The target is the regulatory protein RecX from Intrasporangiaceae.

Target sequence: MAPGHPAPDPESDPRTRGREPDPHDWAREIVLRQLTAAPRSRSQLEGVLRRKGCPEDVAREVLDRMEQVGLVDDEAYAGMLVRSQQAGRGLARRGLRHELRRRGVDDETAAAAVAQVDPAEEEERARALVTARLRSMHGLEPHVQTRRLAGMLARKGYDAETAMRVVRQAVREAPEHRRD

Starting binder sequence: NDNDEWLVWLGEKALEYLEEKRERSSGKRREFIEELISKVKELLENPNFDADAIEIKRAIIMIVKKI

The predicted pose of the binder on its target:
Amino acid sequence: MAPGHPAPDPESDPRTRGREPDPHDWAREIVLRQLTAAPRSRSQLEGVLRRKGCPEDVAREVLDRMEQVGLVDDEAYAGMLVRSQQAGRGLARRGLRHELRRRGVDDETAAAAVAQVDPAEEEERARALVTARLRSMHGLEPHVQTRRLAGMLARKGYDAETAMRVVRQAVREAPEHRRD
Amino acid sequence: NDNDEWLVWLGEKALEYLEEKRERSSGKRREFIEELISKVKELLENPNFDADAIEIKRAIIMIVKKI
Repeated sequence: MAPGHPAPDPESDPRTRGREPDPHDWAREIVLRQLTAAPRSRSQLEGVLRRKGCPEDVAREVLDRMEQVGLVDDEAYAGMLVRSQQAGRGLARRGLRHELRRRGVDDETAAAAVAQVDPAEEEERARALVTARLRSMHGLEPHVQTRRLAGMLARKGYDAETAMRVVRQAVREAPEHRRD
Repeated sequence: NDNDEWLVWLGEKALEYLEEKRERSSGKRREFIEELISKVKELLENPNFDADAIEIKRAIIMIVKKI
């Protein structure tokens, strides 16, 4: 036996010989840093790992484990995104579902998350959006106000019937248009 | 802040994991896990996310590195 046998040294070979740090630890650290920075869907985390060169099998194993312990959870992500997007952008359920799918949440999970939105609260939000916007439209013809407000609600995902009902009522009730 | 709700949720999930690990541990390992649990609970009880966000993130990372 040779005296002073070589210490196990991870740098004894050139890097070109394929010796690497443990890819599972490396991937886990990336995922944790992403999660502590902002809400992330599983699909978003897969994209980050892929862009950093993580092998697909390593990424799958790490993310499966994170799901198993509850740290990756698209239901929780979807619920928080719905609340954030309603508060910040006023999106209706159709707009929220579209946004969730854009962020990689599967359709079943997205549908379940937006199903929790109370339709009465959604319509009340539409009325608040319209009323607030009308303040900056004083002096415009009612048909112009109606057209522009309906377009705004359509872009936020309200259906045409609801949008028109809400807008017509708000324009009719505006102080500048009331019958006396 | 939207990210504050997420960090609280994430910290609570990390605590659930740690509590399961505590039940399967003994001796000094259990004592260490109990100290981590206590520290994270303190941070989550009355979070000041303007001042505490970095410390909350570090605690979550330290907890979950052992997954």

All structures and binding effects here are computed, and only experiments could confirm them.

The first design makes the change K57H in the binder's third helix, and predicted affinity falls. In the starting design, which serves as the template, K57 lies against target T36. The shorter histidine finds no lasting partner, while binder L7 and I60 also lose T36 and binder V64 loses target M66. The long, flexible lysine may help seat its neighbours on this patch, and it stays.

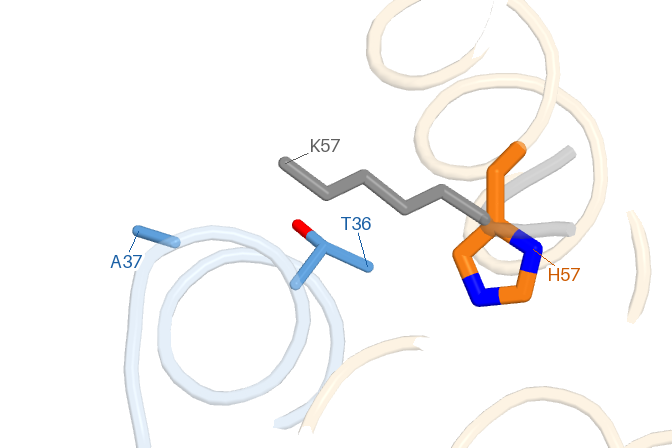
K57H beside target T36 and A37, with the old side chain in gray, the new one in orange and target residues in blue. Here and below, any dashes link polar atoms that lie close in one sampled model; the discussion ignores those that don't recur across predictions.

K65N, near the end of the same helix, comes out behind the template in the prediction. The lysine only grazes target R28, E29 and L32, yet with asparagine the binder cannot be placed reliably on the target. Such faint original contacts do not explain the loss, and the template is unchanged.

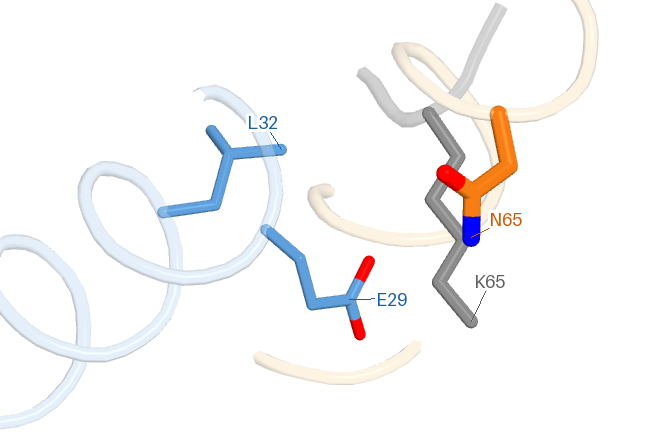
K65N with target E29 and L32.

With L10M in the first helix, the binder is predicted to bind worse. L10 nestles among target L35, T36 and L71, a largely nonpolar patch. Methionine is also hydrophobic, but it is longer, unbranched and more flexible. This design has no dependable bound arrangement, so a preference for leucine's shape is only an inference.

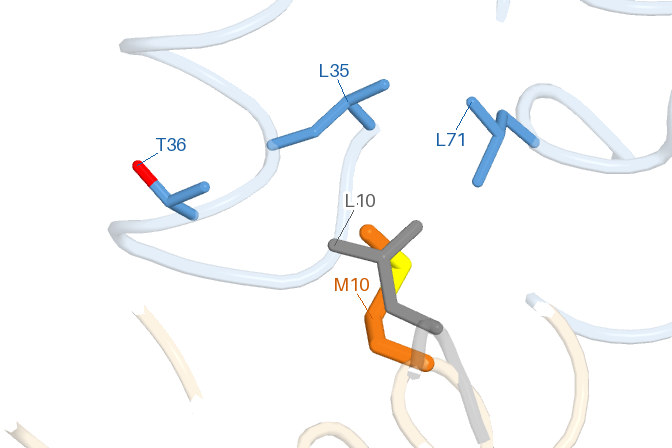
L10M among target L35, T36 and L71.

Changing the binder's last residue, I67E, lowers predicted affinity. The isoleucine rests against target R65, so a negative charge might seem a natural partner for that positive side chain. The modelled complex is too uncertain to show whether such a pair forms, and I67 is kept.

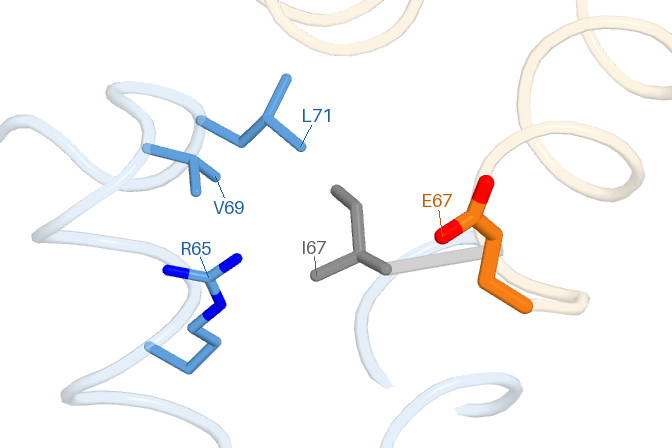
I67E laid onto the earlier design's pose, near target R65, V69 and L71.

The next design carries I56L in the third helix and comes out ahead in the prediction. Neither isoleucine nor leucine makes sustained contact with the target here. Elsewhere, binder K21 no longer sits close to target R65, which separates two positive charges. Leucine may suit the helix or the binder's own packing better, but the contacts do not establish a cause. This design becomes the template.

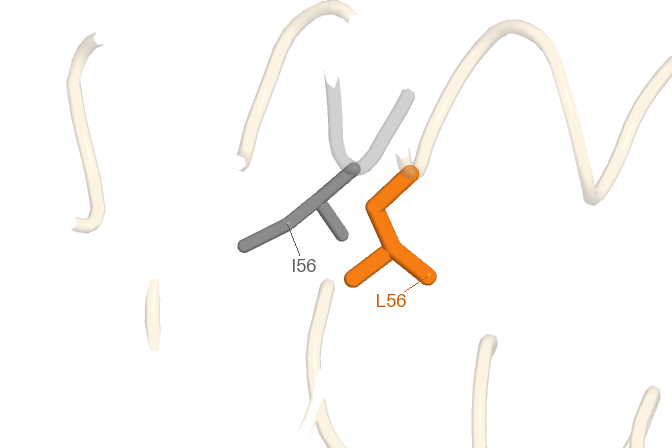
I56L, with no target residue near enough to be drawn.

Predicted affinity falls sharply with K13M in the first helix. K13 lies against target G70, a loop residue with no side chain to cover its polar backbone. Methionine keeps much of lysine's length but lacks its charged tip, which may matter in that setting. The variant's position on the target is too doubtful to check this idea.

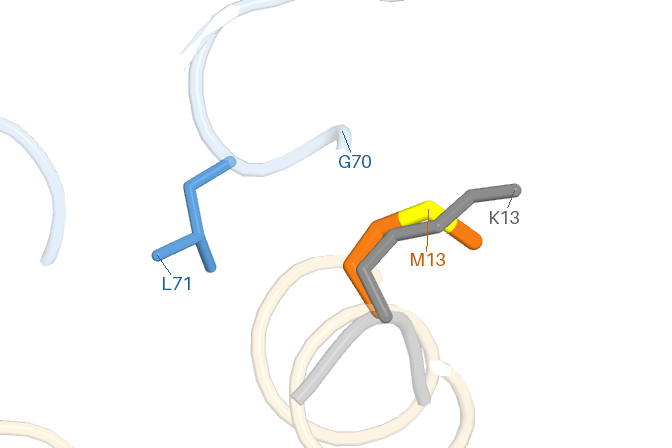
K13M next to target G70 and L71.

I61T, in the third helix, leaves predicted affinity about the same. Isoleucine presses against target L32, whereas the smaller, more polar threonine only brushes it. This particular contact seems to contribute little in the current template. With nothing gained, I61 stays.

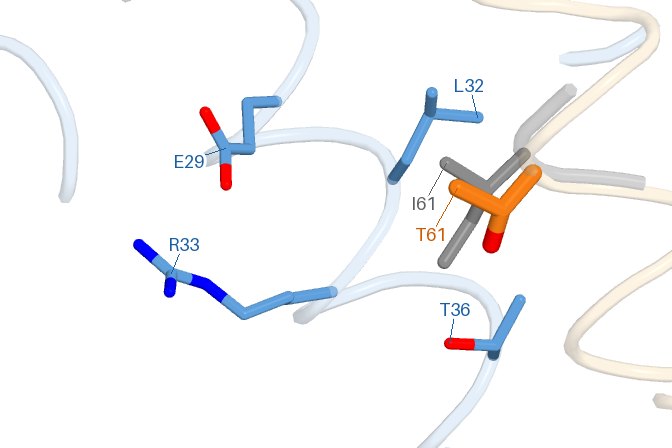
I61T with target E29, L32, R33 and T36.

The L10W design is predicted to bind much worse. Where leucine fits against target L35, T36 and L71, tryptophan brings a large, rigid double ring, and no trustworthy placement of the binder emerges. Together with the methionine result, this suggests that the site cares about size and shape as well as hydrophobicity.

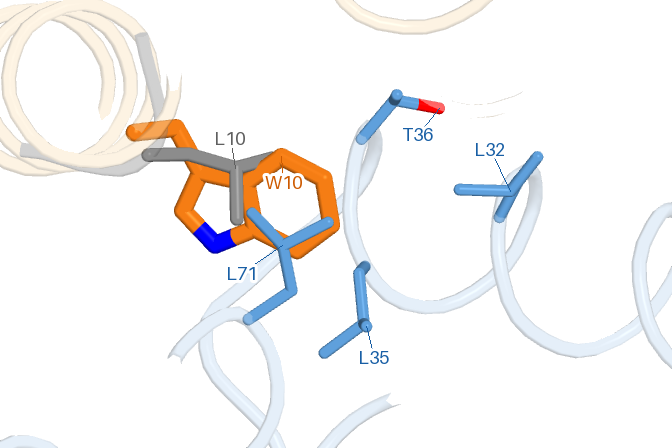
L10W with target L32, L35, T36 and L71.

At the start of the first helix, D2L raises predicted affinity. In the template, the aspartate touches only target S84. Leucine keeps that contact and also reaches target P39 and M80. The proline ring and methionine side chain offer nonpolar surface, which leucine can probably cover without the cost of stripping water from a charged group. D2L joins I56L in the template.

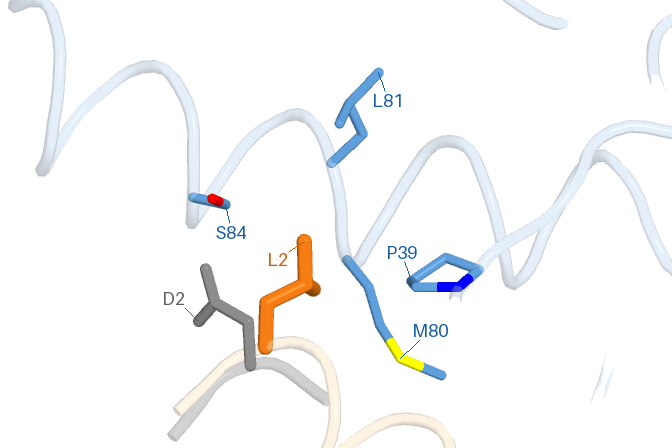
D2L with target P39, M80, L81 and S84.

I60S, in the third helix, comes out far behind in the prediction. I60 sits against target T36, and the small, polar serine does not maintain that contact. The effect spreads to the first helix: binder L7 loses T36 and binder L10 loses target L35 and L71, although binder W6 picks up a contact with L35. The bulk of isoleucine appears to support a hydrophobic cluster shared by the two helices.

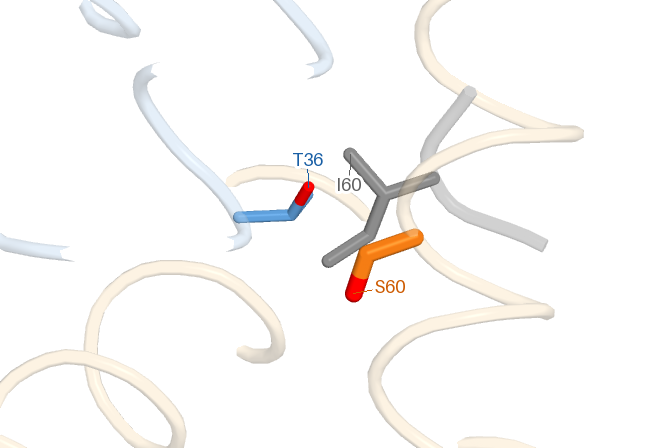
I60S beside target T36.

I67E returns, now on the template carrying D2L and I56L, and is again predicted to bind worse. Here I67 leans on target R65 and makes a backbone hydrogen bond to target R28. Glutamate stays against R65 and forms a salt bridge with it, and binder I61 gains target L32, but the bond to R28 disappears and binder I60 loses target T36. A salt bridge at a chain end, probably competing with water, may be too weak to repay those losses.

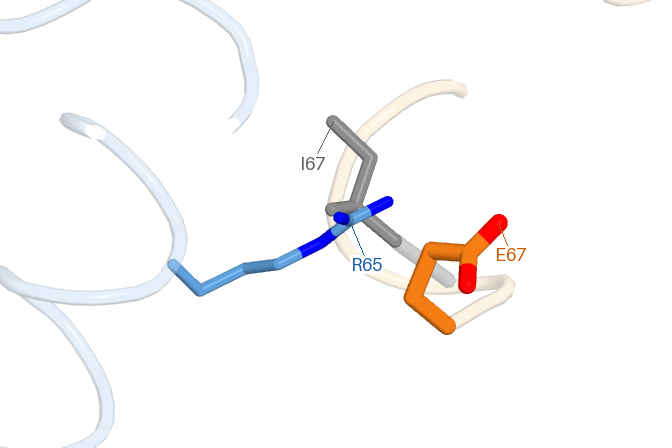
I67E beside target R65, with the old binder laid onto the new pose.

With E5W in the first helix, predicted affinity falls. E5 lies along target M80 and forms a salt bridge with target R83. Tryptophan holds on to neither, and a new contact between binder W6 and target L35 does not make up the difference. A large hydrophobic side chain has little to offer if it finds no surface to settle on.

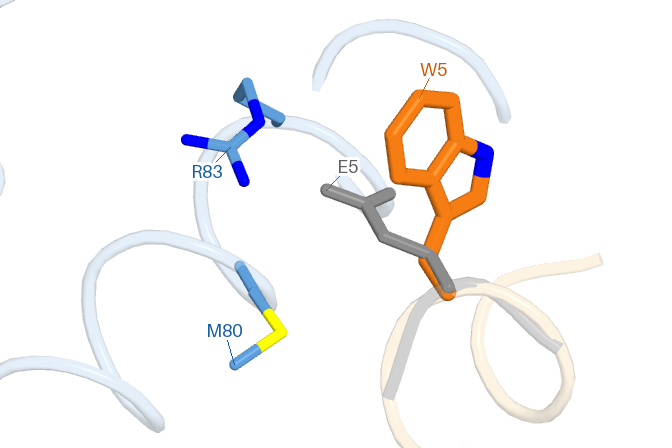
E5W near target M80 and R83.

The K13F design comes out behind in the prediction. Lysine touches target G70, while phenylalanine spreads across target V69, G70 and L71. Binder W6 also gains target L35, and binder W9 gains L71. However, W6 loses its hydrogen bond to the backbone of target A38 and its contact with target Y77, and binder L7 loses target T36. The ring may shift the first helix at the expense of these interactions. Both nonpolar replacements for K13 fare worse, so the lysine remains.

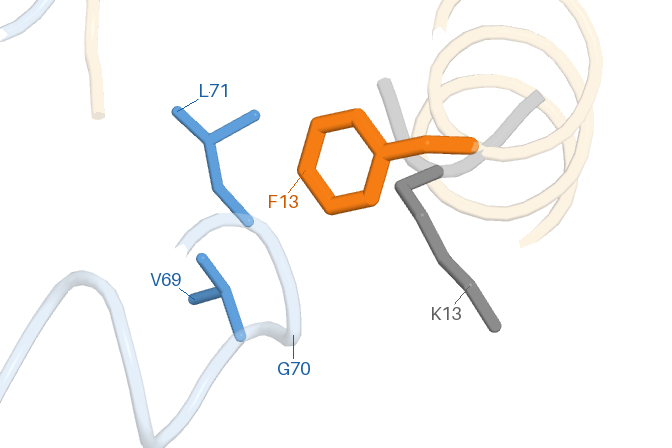
K13F with target V69, G70 and L71.

K57M is predicted to bind worse than the template. Like histidine, methionine fails to keep lysine's contact with target T36. Binder I54 now meets T36, and binder R58 forms a salt bridge with target E29 while approaching the similarly charged target R33. Meanwhile, binder L10, I60 and V64 lose target L71, T36 and L32, respectively. Both replacements for K57 disturb the surrounding packing, which suggests that lysine's full reach or its charge helps position the helix.

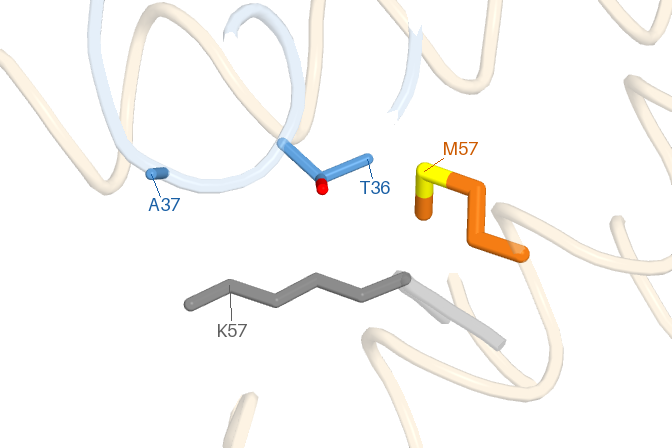
K57M beside target T36 and A37.

Trimming the last residue with I67V makes little difference to predicted affinity. Valine gives up the contact with target R65 and the backbone hydrogen bond to target R28, and binder V64 loses target L71. In exchange, binder Y17 hydrogen-bonds to R65, binder W9 reaches L71 and binder I61 meets target L32. These shifts may roughly cancel, and the template keeps isoleucine.

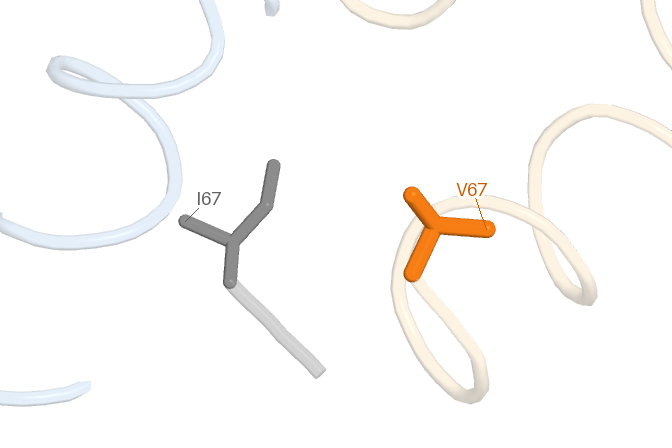
I67V, with the old binder laid onto the new pose and no target residue near enough to be drawn.

Predicted affinity falls steeply with L10Q. Glutamine still touches target L71 but loses leucine's contacts with target L35 and T36. Binder W6 also loses its hydrogen bond to the backbone of target A38, and binder I60 leaves T36, although binder K57 gains a hydrogen bond to the T36 backbone. A polar amide is probably a poor match for this greasy patch, where leucine outperforms every replacement tried.

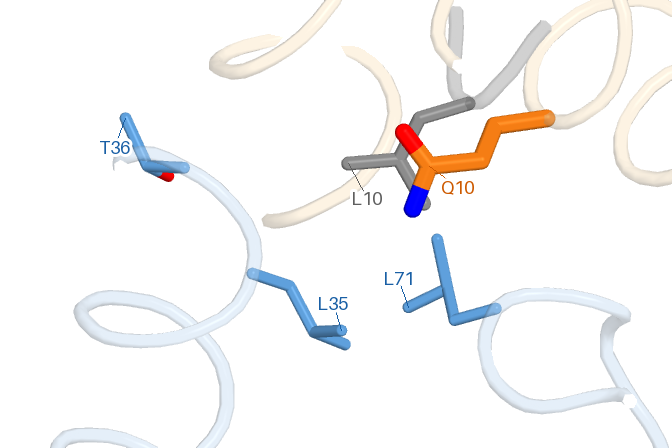
L10Q among target L35, T36 and L71.

The charge reversal E5K comes out about level with the template in the prediction. Lysine only skims target M80, and glutamate's salt bridge with target R83 is gone. That bridge therefore seems dispensable, and the earlier fall with E5W more likely reflects something about tryptophan, such as its bulk or exposed hydrophobic surface. E5 is retained.

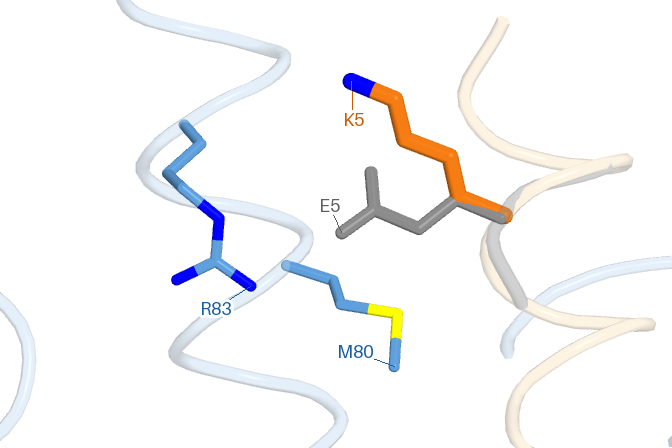
E5K near target M80 and R83.

K65N is tried again, this time alongside D2L and I56L, and predicted affinity rises. In this template, K65 hydrogen-bonds to target R28 through its backbone. Asparagine also bonds to R28, and its neutral amide can accept a hydrogen bond from arginine without bringing another positive charge nearby. Binder W9 gains target L71 and binder I61 gains target L32, while binder V64 loses L71. The same change comes out behind on the starting design, so its benefit apparently depends on the rest of the binder. It is carried forward.

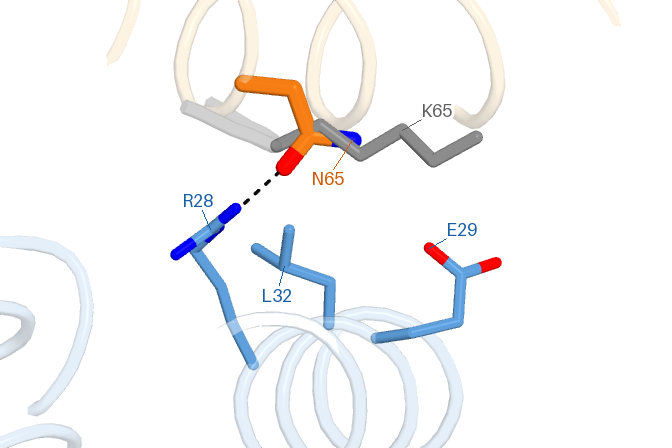
K65N with target R28, E29 and L32.

The best design overall combines D2L, I56L and K65N. It is predicted to bind far better than the starting design, and its interface is modelled with confidence.

Final binder sequence: NLNDEWLVWLGEKALEYLEEKRERSSGKRREFIEELISKVKELLENPNFDADAIELKRAIIMIVNKI

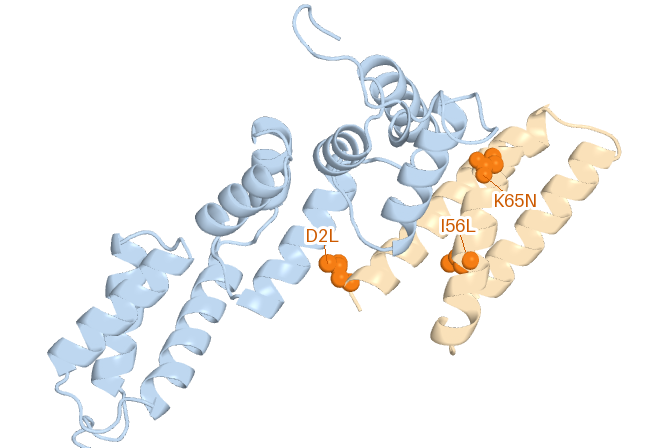
The whole final complex, with the target in pale blue, the binder in pale orange and the side chains changed by D2L, I56L and K65N as orange spheres.

The predictions favor a binder that covers the largely nonpolar surface around target L32, L35, T36 and L71 with closely fitting aliphatic side chains. Binder L10 and I60 are central, with L7, I61 and V64 around them. Polar replacements at 10 or 60 are very costly, and position 10 also disfavors methionine and especially tryptophan. Toward target P39 and M80, leucine is preferred over aspartate at binder position 2. Nearby, binder W6 hydrogen-bonds to the backbone of target L35 and A38, and binder W9 covers target L71, D73, A76 and M80. Both tryptophans look important in the structure, though neither is tested by a change.

Around this core, the predictions favor lysine at binder positions 13 and 57, leucine at 56 despite its lack of direct contact, and asparagine at 65 facing target R28 once L2 and L56 are present. The binder tolerates lysine at 5, threonine at 61 and valine at 67, but tryptophan at 5 and glutamate at 67 are best avoided. More generally, the predictions weigh against adding a salt bridge or a broader local contact when it comes at the expense of the packing around target T36.